The target is a CNH domain-containing protein from Clupeocephala, possibly a single domain of it: MALLCGRNRHVHLHPWGVLEGAEAAFDIKLTETKGCQALTTGVLRPGGPACLLAAVKRQVLCYEITRAKPHHRKLWEVQAPGVAQWLGMVRERLCVGYPSGFALLALQGESSPVSLVSPGDPSLAFLAQQPLDALHALEVGTTELLLCFSQLGIYVDPTGKRSRAQELMWPATPLACSTSRFVFVFEWLSC

The starting design is a 65-residue minibinder: SRKLRLQIYYGDPESGDVAKMTVIVAPDGTLDISMDKPFRGATEEDVEIIISAIRLAAQLVKENN

The binder's first strand pairs with the target backbone from Arg181 to Leu189, while its helix covers the target's aromatic Phe182, Phe184, Phe186 and Trp188. Residues numbered above 65 always belong to the target, and lower ones to the binder unless stated otherwise. Every structure and every effect on binding described here is predicted by computation, not measured. Each variant is made from the best design so far, called the working design, and compared with it.

What happens on changing glycine 11 to glutamine, lysine 20 to isoleucine and alanine 57 to serine? Gly11 hydrogen-bonds to Arg181, Lys20 has no steady target partner, and Ala57 grazes Phe186. Predicted binding is about level, so the starting design stays. Gln11 keeps one backbone bond, Ile20 meets the target's Trp16, and Ser57 still grazes Phe186. Small effects may be cancelling.

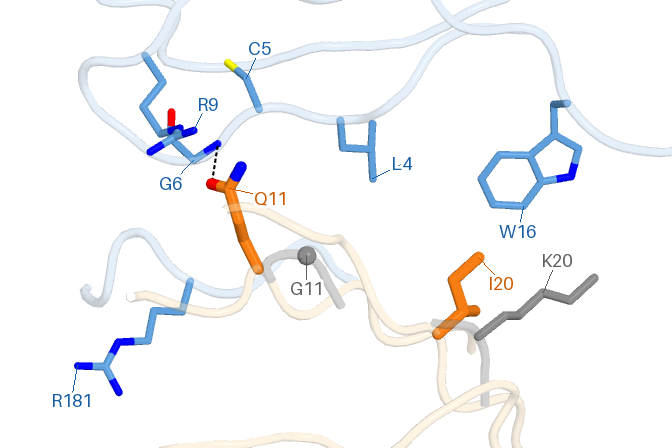
Glycine 11 to glutamine and lysine 20 to isoleucine, with old side chains gray, new ones orange and target residues, including Trp16 and Arg181, blue. Dashes in these pictures mark polar contacts in a single prediction; some don't hold up in repeat predictions, and the text doesn't count them.

What does tyrosine 9 to proline do? In the first strand, Tyr9 pairs with the backbone of Val183 and rests against Val183 and Val185. The result is a predicted loss, and the binder cannot be placed reliably. Proline lacks an amide hydrogen and restricts the backbone, which probably disrupts strand pairing.

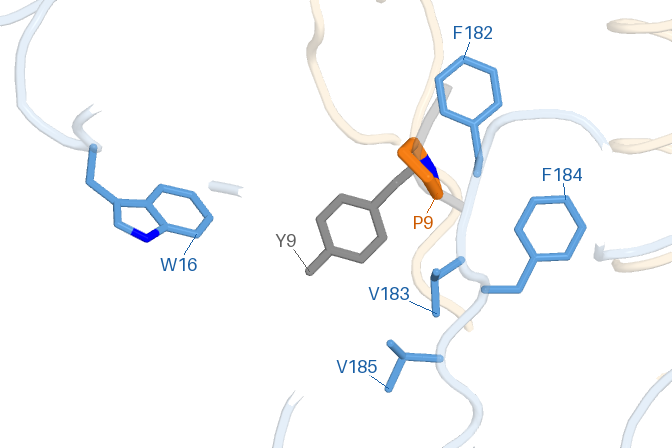
Tyrosine 9 to proline, beside the target's Val183 and Val185.

How does the helix respond to alanine 57 to valine, valine 61 to lysine and asparagine 64 to methionine? Ala57 grazes Phe186, Val61 touches Trp188, and Asn64 touches Val140 and Trp188 while hydrogen-bonding to Arg164. Computed binding goes down, with no dependable arrangement of the complex. Crowding or a charge beside Trp188 could be responsible.

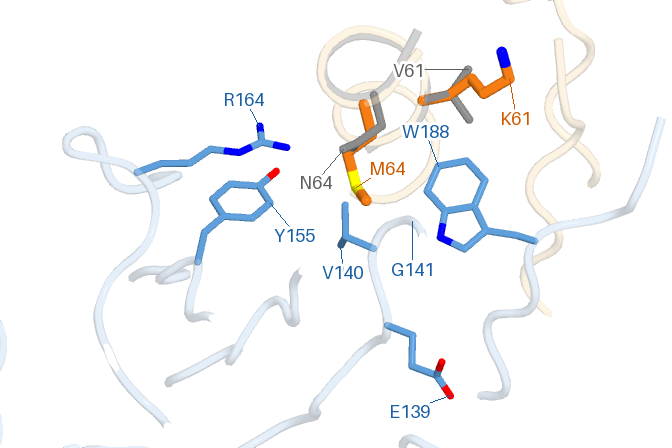
Asparagine 64 to methionine and valine 61 to lysine, laid onto the earlier pose near the target's Val140, Arg164 and Trp188.

What comes of alanine 42 to leucine, at a loop position with no lasting target contact? The modelled interface improves, and this becomes the working design. Leu42 reaches Phe182, probably covering more of its nonpolar ring. In the helix, Ser52 picks up Pro174, and Leu56 trades Phe186 for Leu175.

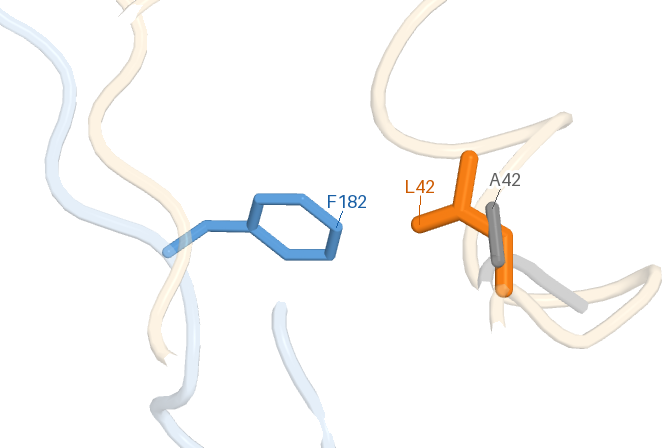
Alanine 42 to leucine, beside the target's Phe182.

What about leucine 6 to tyrosine, tyrosine 9 to isoleucine and leucine 60 to valine? Leu6 touches Phe184 and Phe186, Tyr9 the target's Met1, Trp16, Val183 and Val185, and Leu60 touches Leu138, Leu146 and Trp188. The variant comes out far behind in the prediction, and its placement is uncertain. Reshaping these hydrophobic contacts together may spoil the fit.

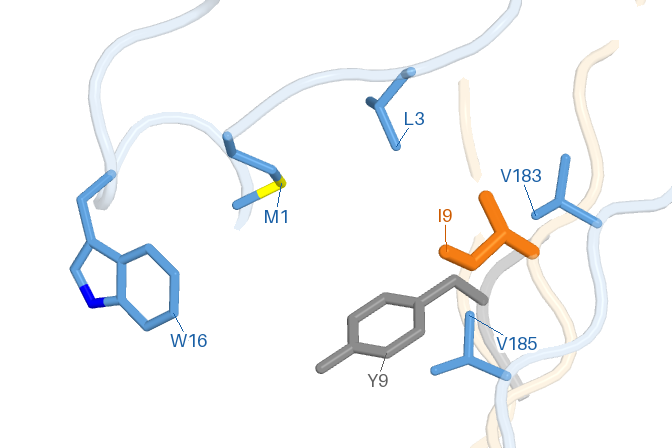
Tyrosine 9 to isoleucine, with the target's Trp16, Val183 and Val185.

How do serine 52 to glutamine, alanine 53 to methionine and asparagine 65 to tyrosine fare? Ser52 touches Pro174, Ala53 faces Phe184, and the terminal Asn65 brushes Trp188. The modelled interface deteriorates. Met53 reaches both Phe184 and Phe186, but Gln52 only skims Pro171, Tyr65 finds no partner, and Pro13 leaves Arg181. Extra bulk on the helix may disturb its seating.

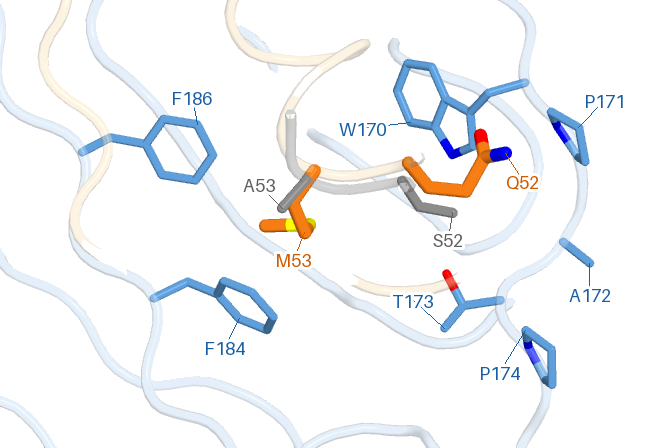
Alanine 53 to methionine and serine 52 to glutamine, near the target's Pro171, Pro174, Phe184 and Phe186.

What follows from glutamine 7 to serine with glutamine 59 to arginine? Gln7 pairs with the backbone of Val185, and Gln59 in the helix brushes Leu168 and Met169. Computed binding goes down. Ser7 keeps the pairing and Arg59 lies against Leu168, but the helix exchanges contacts: it gains Phe186 and a salt bridge to Arg164 while losing Pro174, Leu175 and Asn64's hydrogen bond. The exchange does not clearly explain the result.

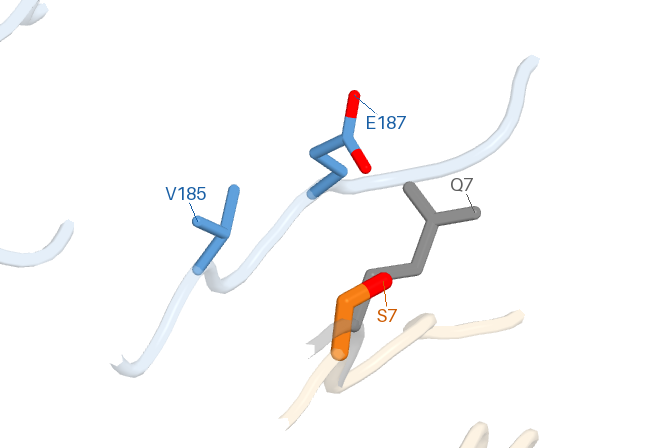
Glutamine 7 to serine, beside the target's Val185 and Glu187.

What if the replacements are glutamine 7 to histidine, glycine 11 to alanine and alanine 58 to isoleucine? Gln7 and Gly11 make backbone bonds to Val185 and Arg181, and Ala58 has no steady partner. This is a predicted gain, and all three are carried forward. His7 adds contact with Pro171 and Val185 and a hydrogen bond to Glu187, plausibly because its ring is both flat and polar. Ala11 leans on Arg181, while Ile58 stays off the target. The binder also shifts, bringing Tyr9 to Trp170, Asp17 to Arg164 and Val18 to Val140, though Tyr10 and Asp46 lose their polar bonds to Arg181.

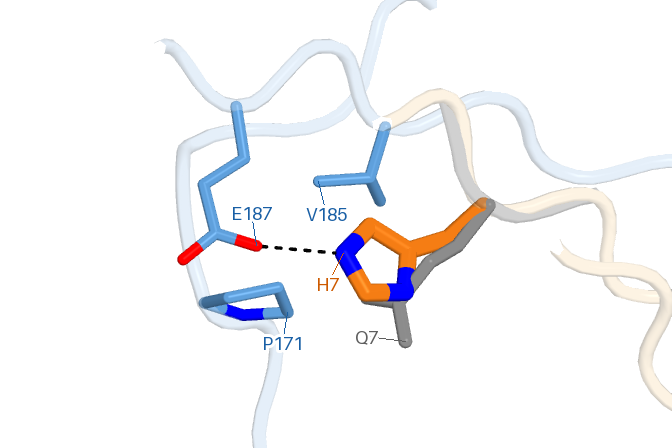
Glutamine 7 to histidine, with the old binder laid onto the new pose near the target's Pro171, Val185 and Glu187.

Where do tyrosine 9 to isoleucine and aspartate 17 to glutamate lead? Tyr9 now touches Trp170, Val183 and Val185, and Asp17 in the second strand forms a salt bridge with Arg164. The variant comes out behind in the prediction. Ile9 retains only its backbone bond, Glu17 loses the bridge, and in the shifted pose His7 loses its side-chain contacts. Keeping hydrophobicity and charge is apparently not enough when shape and reach change.

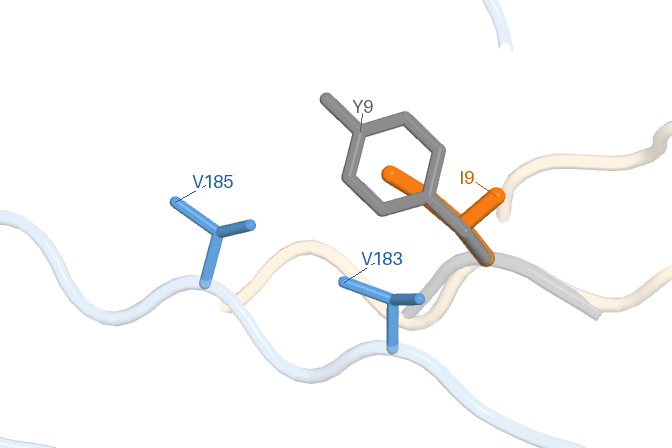
Tyrosine 9 to isoleucine, with the old binder laid onto the new pose beside the target's Val183 and Val185.

What is the effect of isoleucine 24 to threonine and threonine 30 to lysine? Ile24 in the second strand grazes Leu189, and Thr30 in the third has no regular target contact. Computed binding goes up, and both join the working design. Neither new residue holds the target. Elsewhere, Tyr9 gains Leu168 and Asp46 regains its salt bridge with Arg181, while Arg5 loses its bridge to Glu187 and Ala57 leaves Phe186. The effect may be indirect.

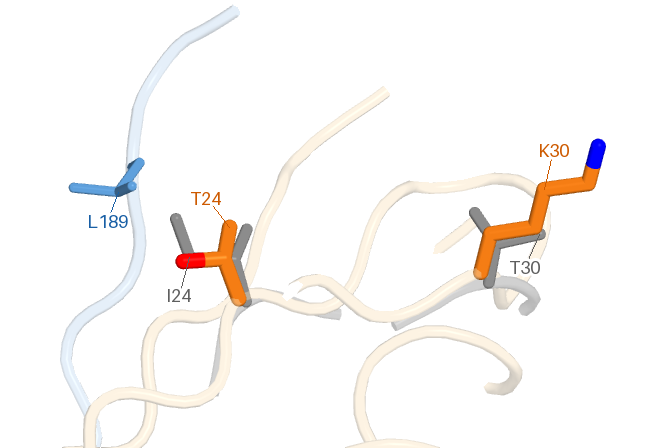
Isoleucine 24 to threonine and threonine 30 to lysine, with the target's Leu189.

What do tyrosine 10 to glutamine and glycine 41 to serine bring? Tyr10 lies against Arg181 and Phe182, and Gly41 in a loop brushes Arg181. They bring a large predicted loss. Gln10 keeps only Phe182, Ser41 still brushes Arg181, and Ala11 no longer leans on it. Losing a broad aromatic face beside the arginine is a plausible cause, although the loop may also need glycine's flexibility.

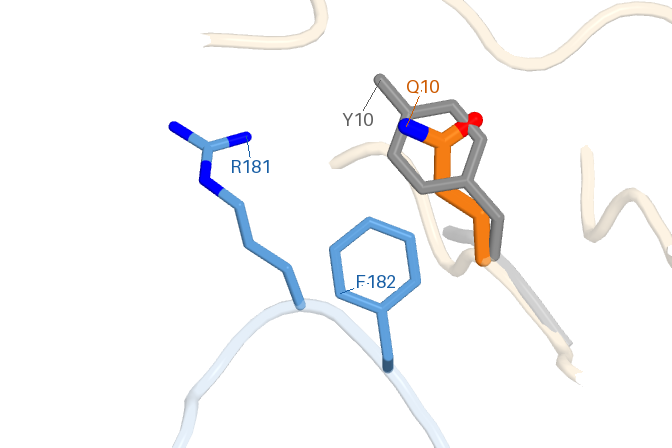
Tyrosine 10 to glutamine, beside the target's Arg181 and Phe182.

How about leucine 6 to asparagine, glutamate 44 to aspartate and glutamine 59 to glutamate? Leu6 touches Phe184 and Phe186, while the two helix residues have no stable target contacts. The variant comes out ahead in the prediction and becomes the working design. Asn6 touches only Phe186, and Asp44 and Glu59 stay clear, but Ile49 gains Phe182 and Ala57 regains Phe186. The helix may settle better, though no single replacement can be credited.

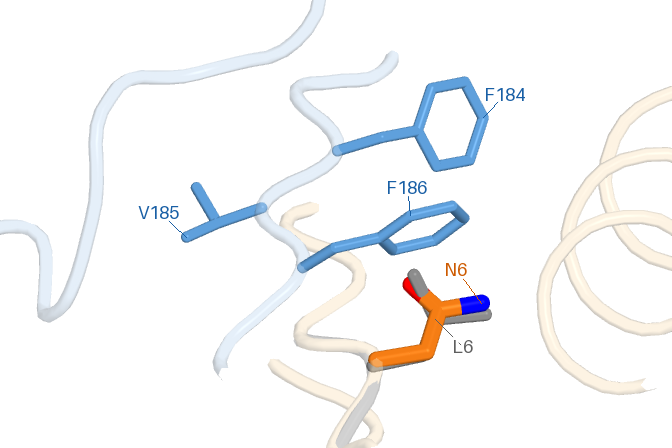
Leucine 6 to asparagine, beside the target's Phe184 and Phe186.

What happens with histidine 7 to serine, alanine 11 to histidine and leucine 42 to alanine? His7 engages Pro171, Val185 and Glu187, Ala11 touches Leu138 and pairs with Arg181, and Leu42 covers Phe182. The modelled interface deteriorates. His11 reaches Val140 and hydrogen-bonds to Tyr155, but Ser7 keeps only its backbone bond, Ala42 loses Phe182, and Asp17 and Val18 lose their former partners. These losses seem to outweigh the additions.

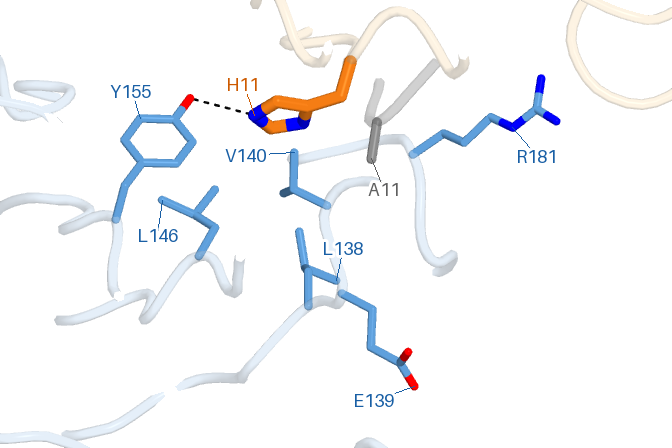
Alanine 11 to histidine, near the target's Leu138, Val140, Tyr155 and Arg181.

How does the design take valine 18 to methionine, valine 61 to leucine and asparagine 65 to arginine? Val18 sits against Val140 and Tyr155, Val61 touches Trp188, and Asn65 is free. Computed binding goes down sharply. Met18 moves to Leu146 and Leu168, and Arg65 stays free. Leu61 keeps Trp188, but its neighbour Leu60 loses it. The longer side chains may fit poorly where compact valines sat.

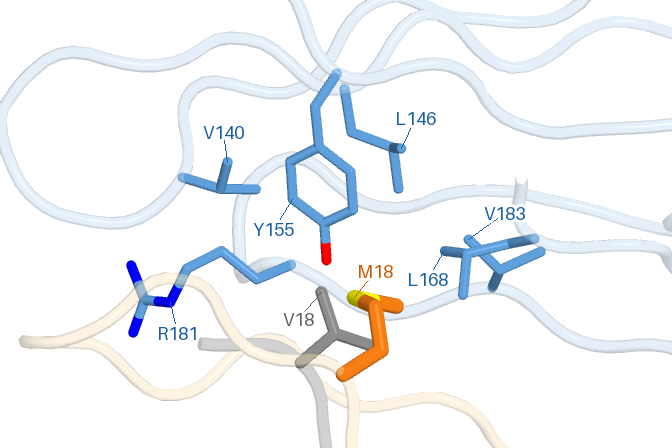
Valine 18 to methionine, among the target's Val140, Leu146, Tyr155 and Leu168.

What results from leucine 4 to asparagine, arginine 5 to phenylalanine and valine 18 to threonine? Leu4 contacts Phe186, Glu187 and Trp188, Arg5 pairs with Glu187 and touches Leu189, and Val18 meets Val140 and Tyr155. The predicted loss is large, leaving no trustworthy model of the complex. Making two hydrophobic contacts polar may be to blame, though Phe5 could contribute.

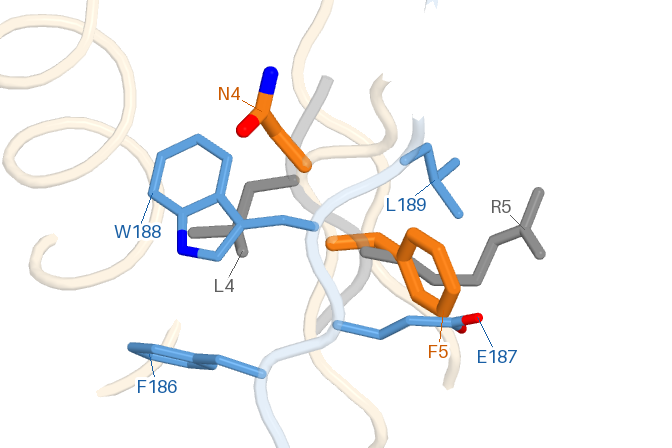
Arginine 5 to phenylalanine and leucine 4 to asparagine, laid onto the earlier pose along the target's Phe186 to Leu189.

What about alanine 57 to proline and asparagine 64 to leucine, helix positions that touch Phe186 and Trp188 respectively? The variant falls behind in the prediction. Both new residues keep those partners, but Leu60 loses Trp188 and Leu4 loses Glu187. Proline interrupts helical hydrogen bonding, so a distorted helix is one possible reason.

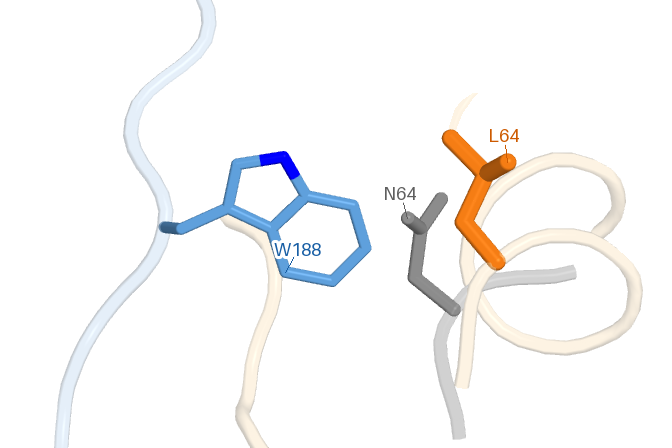
Asparagine 64 to leucine, beside the target's Trp188.

How do asparagine 6 to leucine, histidine 7 to glutamate and isoleucine 58 to alanine turn out? Asn6 touches Phe186, His7 engages Pro171, Val185 and Glu187, and Ile58 is off the interface. The modelled interface deteriorates greatly. Leu6 recovers Phe184 and Ala58 stays clear, but Glu7 keeps only Pro171 and the backbone bond. A negative charge in place of a hydrogen-bond donor near Glu187 is probably unfavourable.

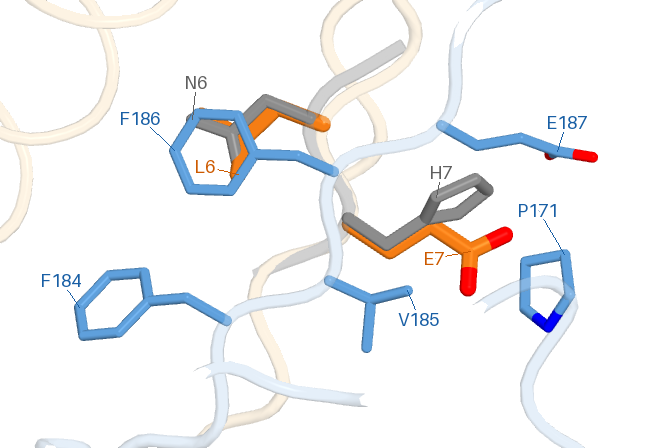
Histidine 7 to glutamate and asparagine 6 to leucine, with the target's Pro171 and Phe184 to Glu187.

What does histidine 7 to valine do alone, given the ring's contacts with Pro171, Val185 and Glu187? It gives a large predicted loss. Val7 keeps the backbone bond but none of the side-chain contacts, and a restored salt bridge from Arg5 to Glu187 does not compensate. Valine generally suits strands, so the likely cause is the missing ring and its hydrogen bond.

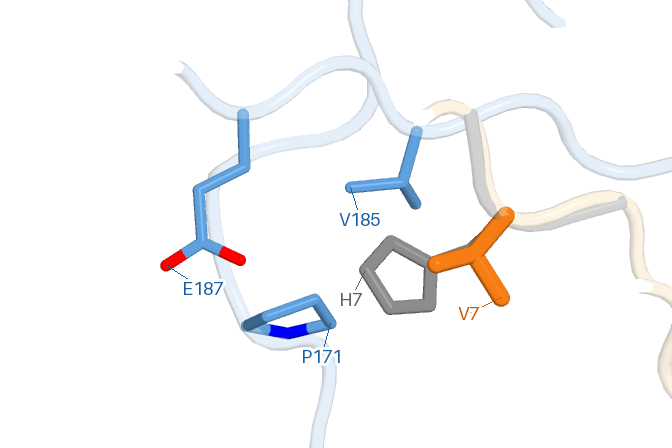
Histidine 7 to valine, beside the target's Pro171, Val185 and Glu187.

The best design overall carries Asn6, His7, Ala11, Thr24, Lys30, Leu42, Asp44, Ile58 and Glu59. Its interface is modelled with confidence, and it comes out far ahead of the start in the prediction: SRKLRNHIYYADPESGDVAKMTVTVAPDGKLDISMDKPFRGLTDEDVEIIISAIRLAIELVKENN

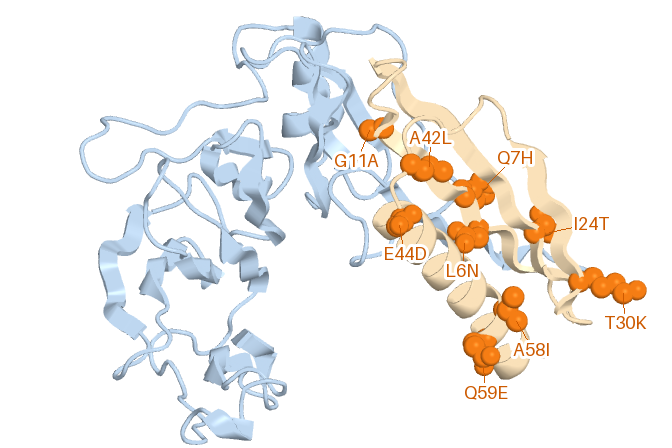
The whole final complex, with the target pale blue, the binder pale orange and side chains that differ from the start as orange spheres.

For this target, the predictions favour a binder strand that pairs with the target backbone through positions 3, 5, 7, 9 and 11. The clearest side-chain preferences, each isolated by a single replacement, are histidine at 7, against Pro171, Val185 and Glu187, and leucine at 42, against Phe182. Combined replacements suggest keeping tyrosines at 9 and 10, leucine at 4, aspartate at 17 facing Arg164, and a compact valine at 18. Position 6 accepts asparagine.

Over the target's aromatic row, the favoured helix presents isoleucines at 49 and 50, small alanines at 53 and 57, leucines at 56 and 60, and valine at 61. The predictions argue against proline in the pairing strand and, less directly, against proline in the helix, a negative charge at 7, and added bulk at 18, 53, 57 or 61. New contacts often fail to raise computed binding when established ones are lost along the way.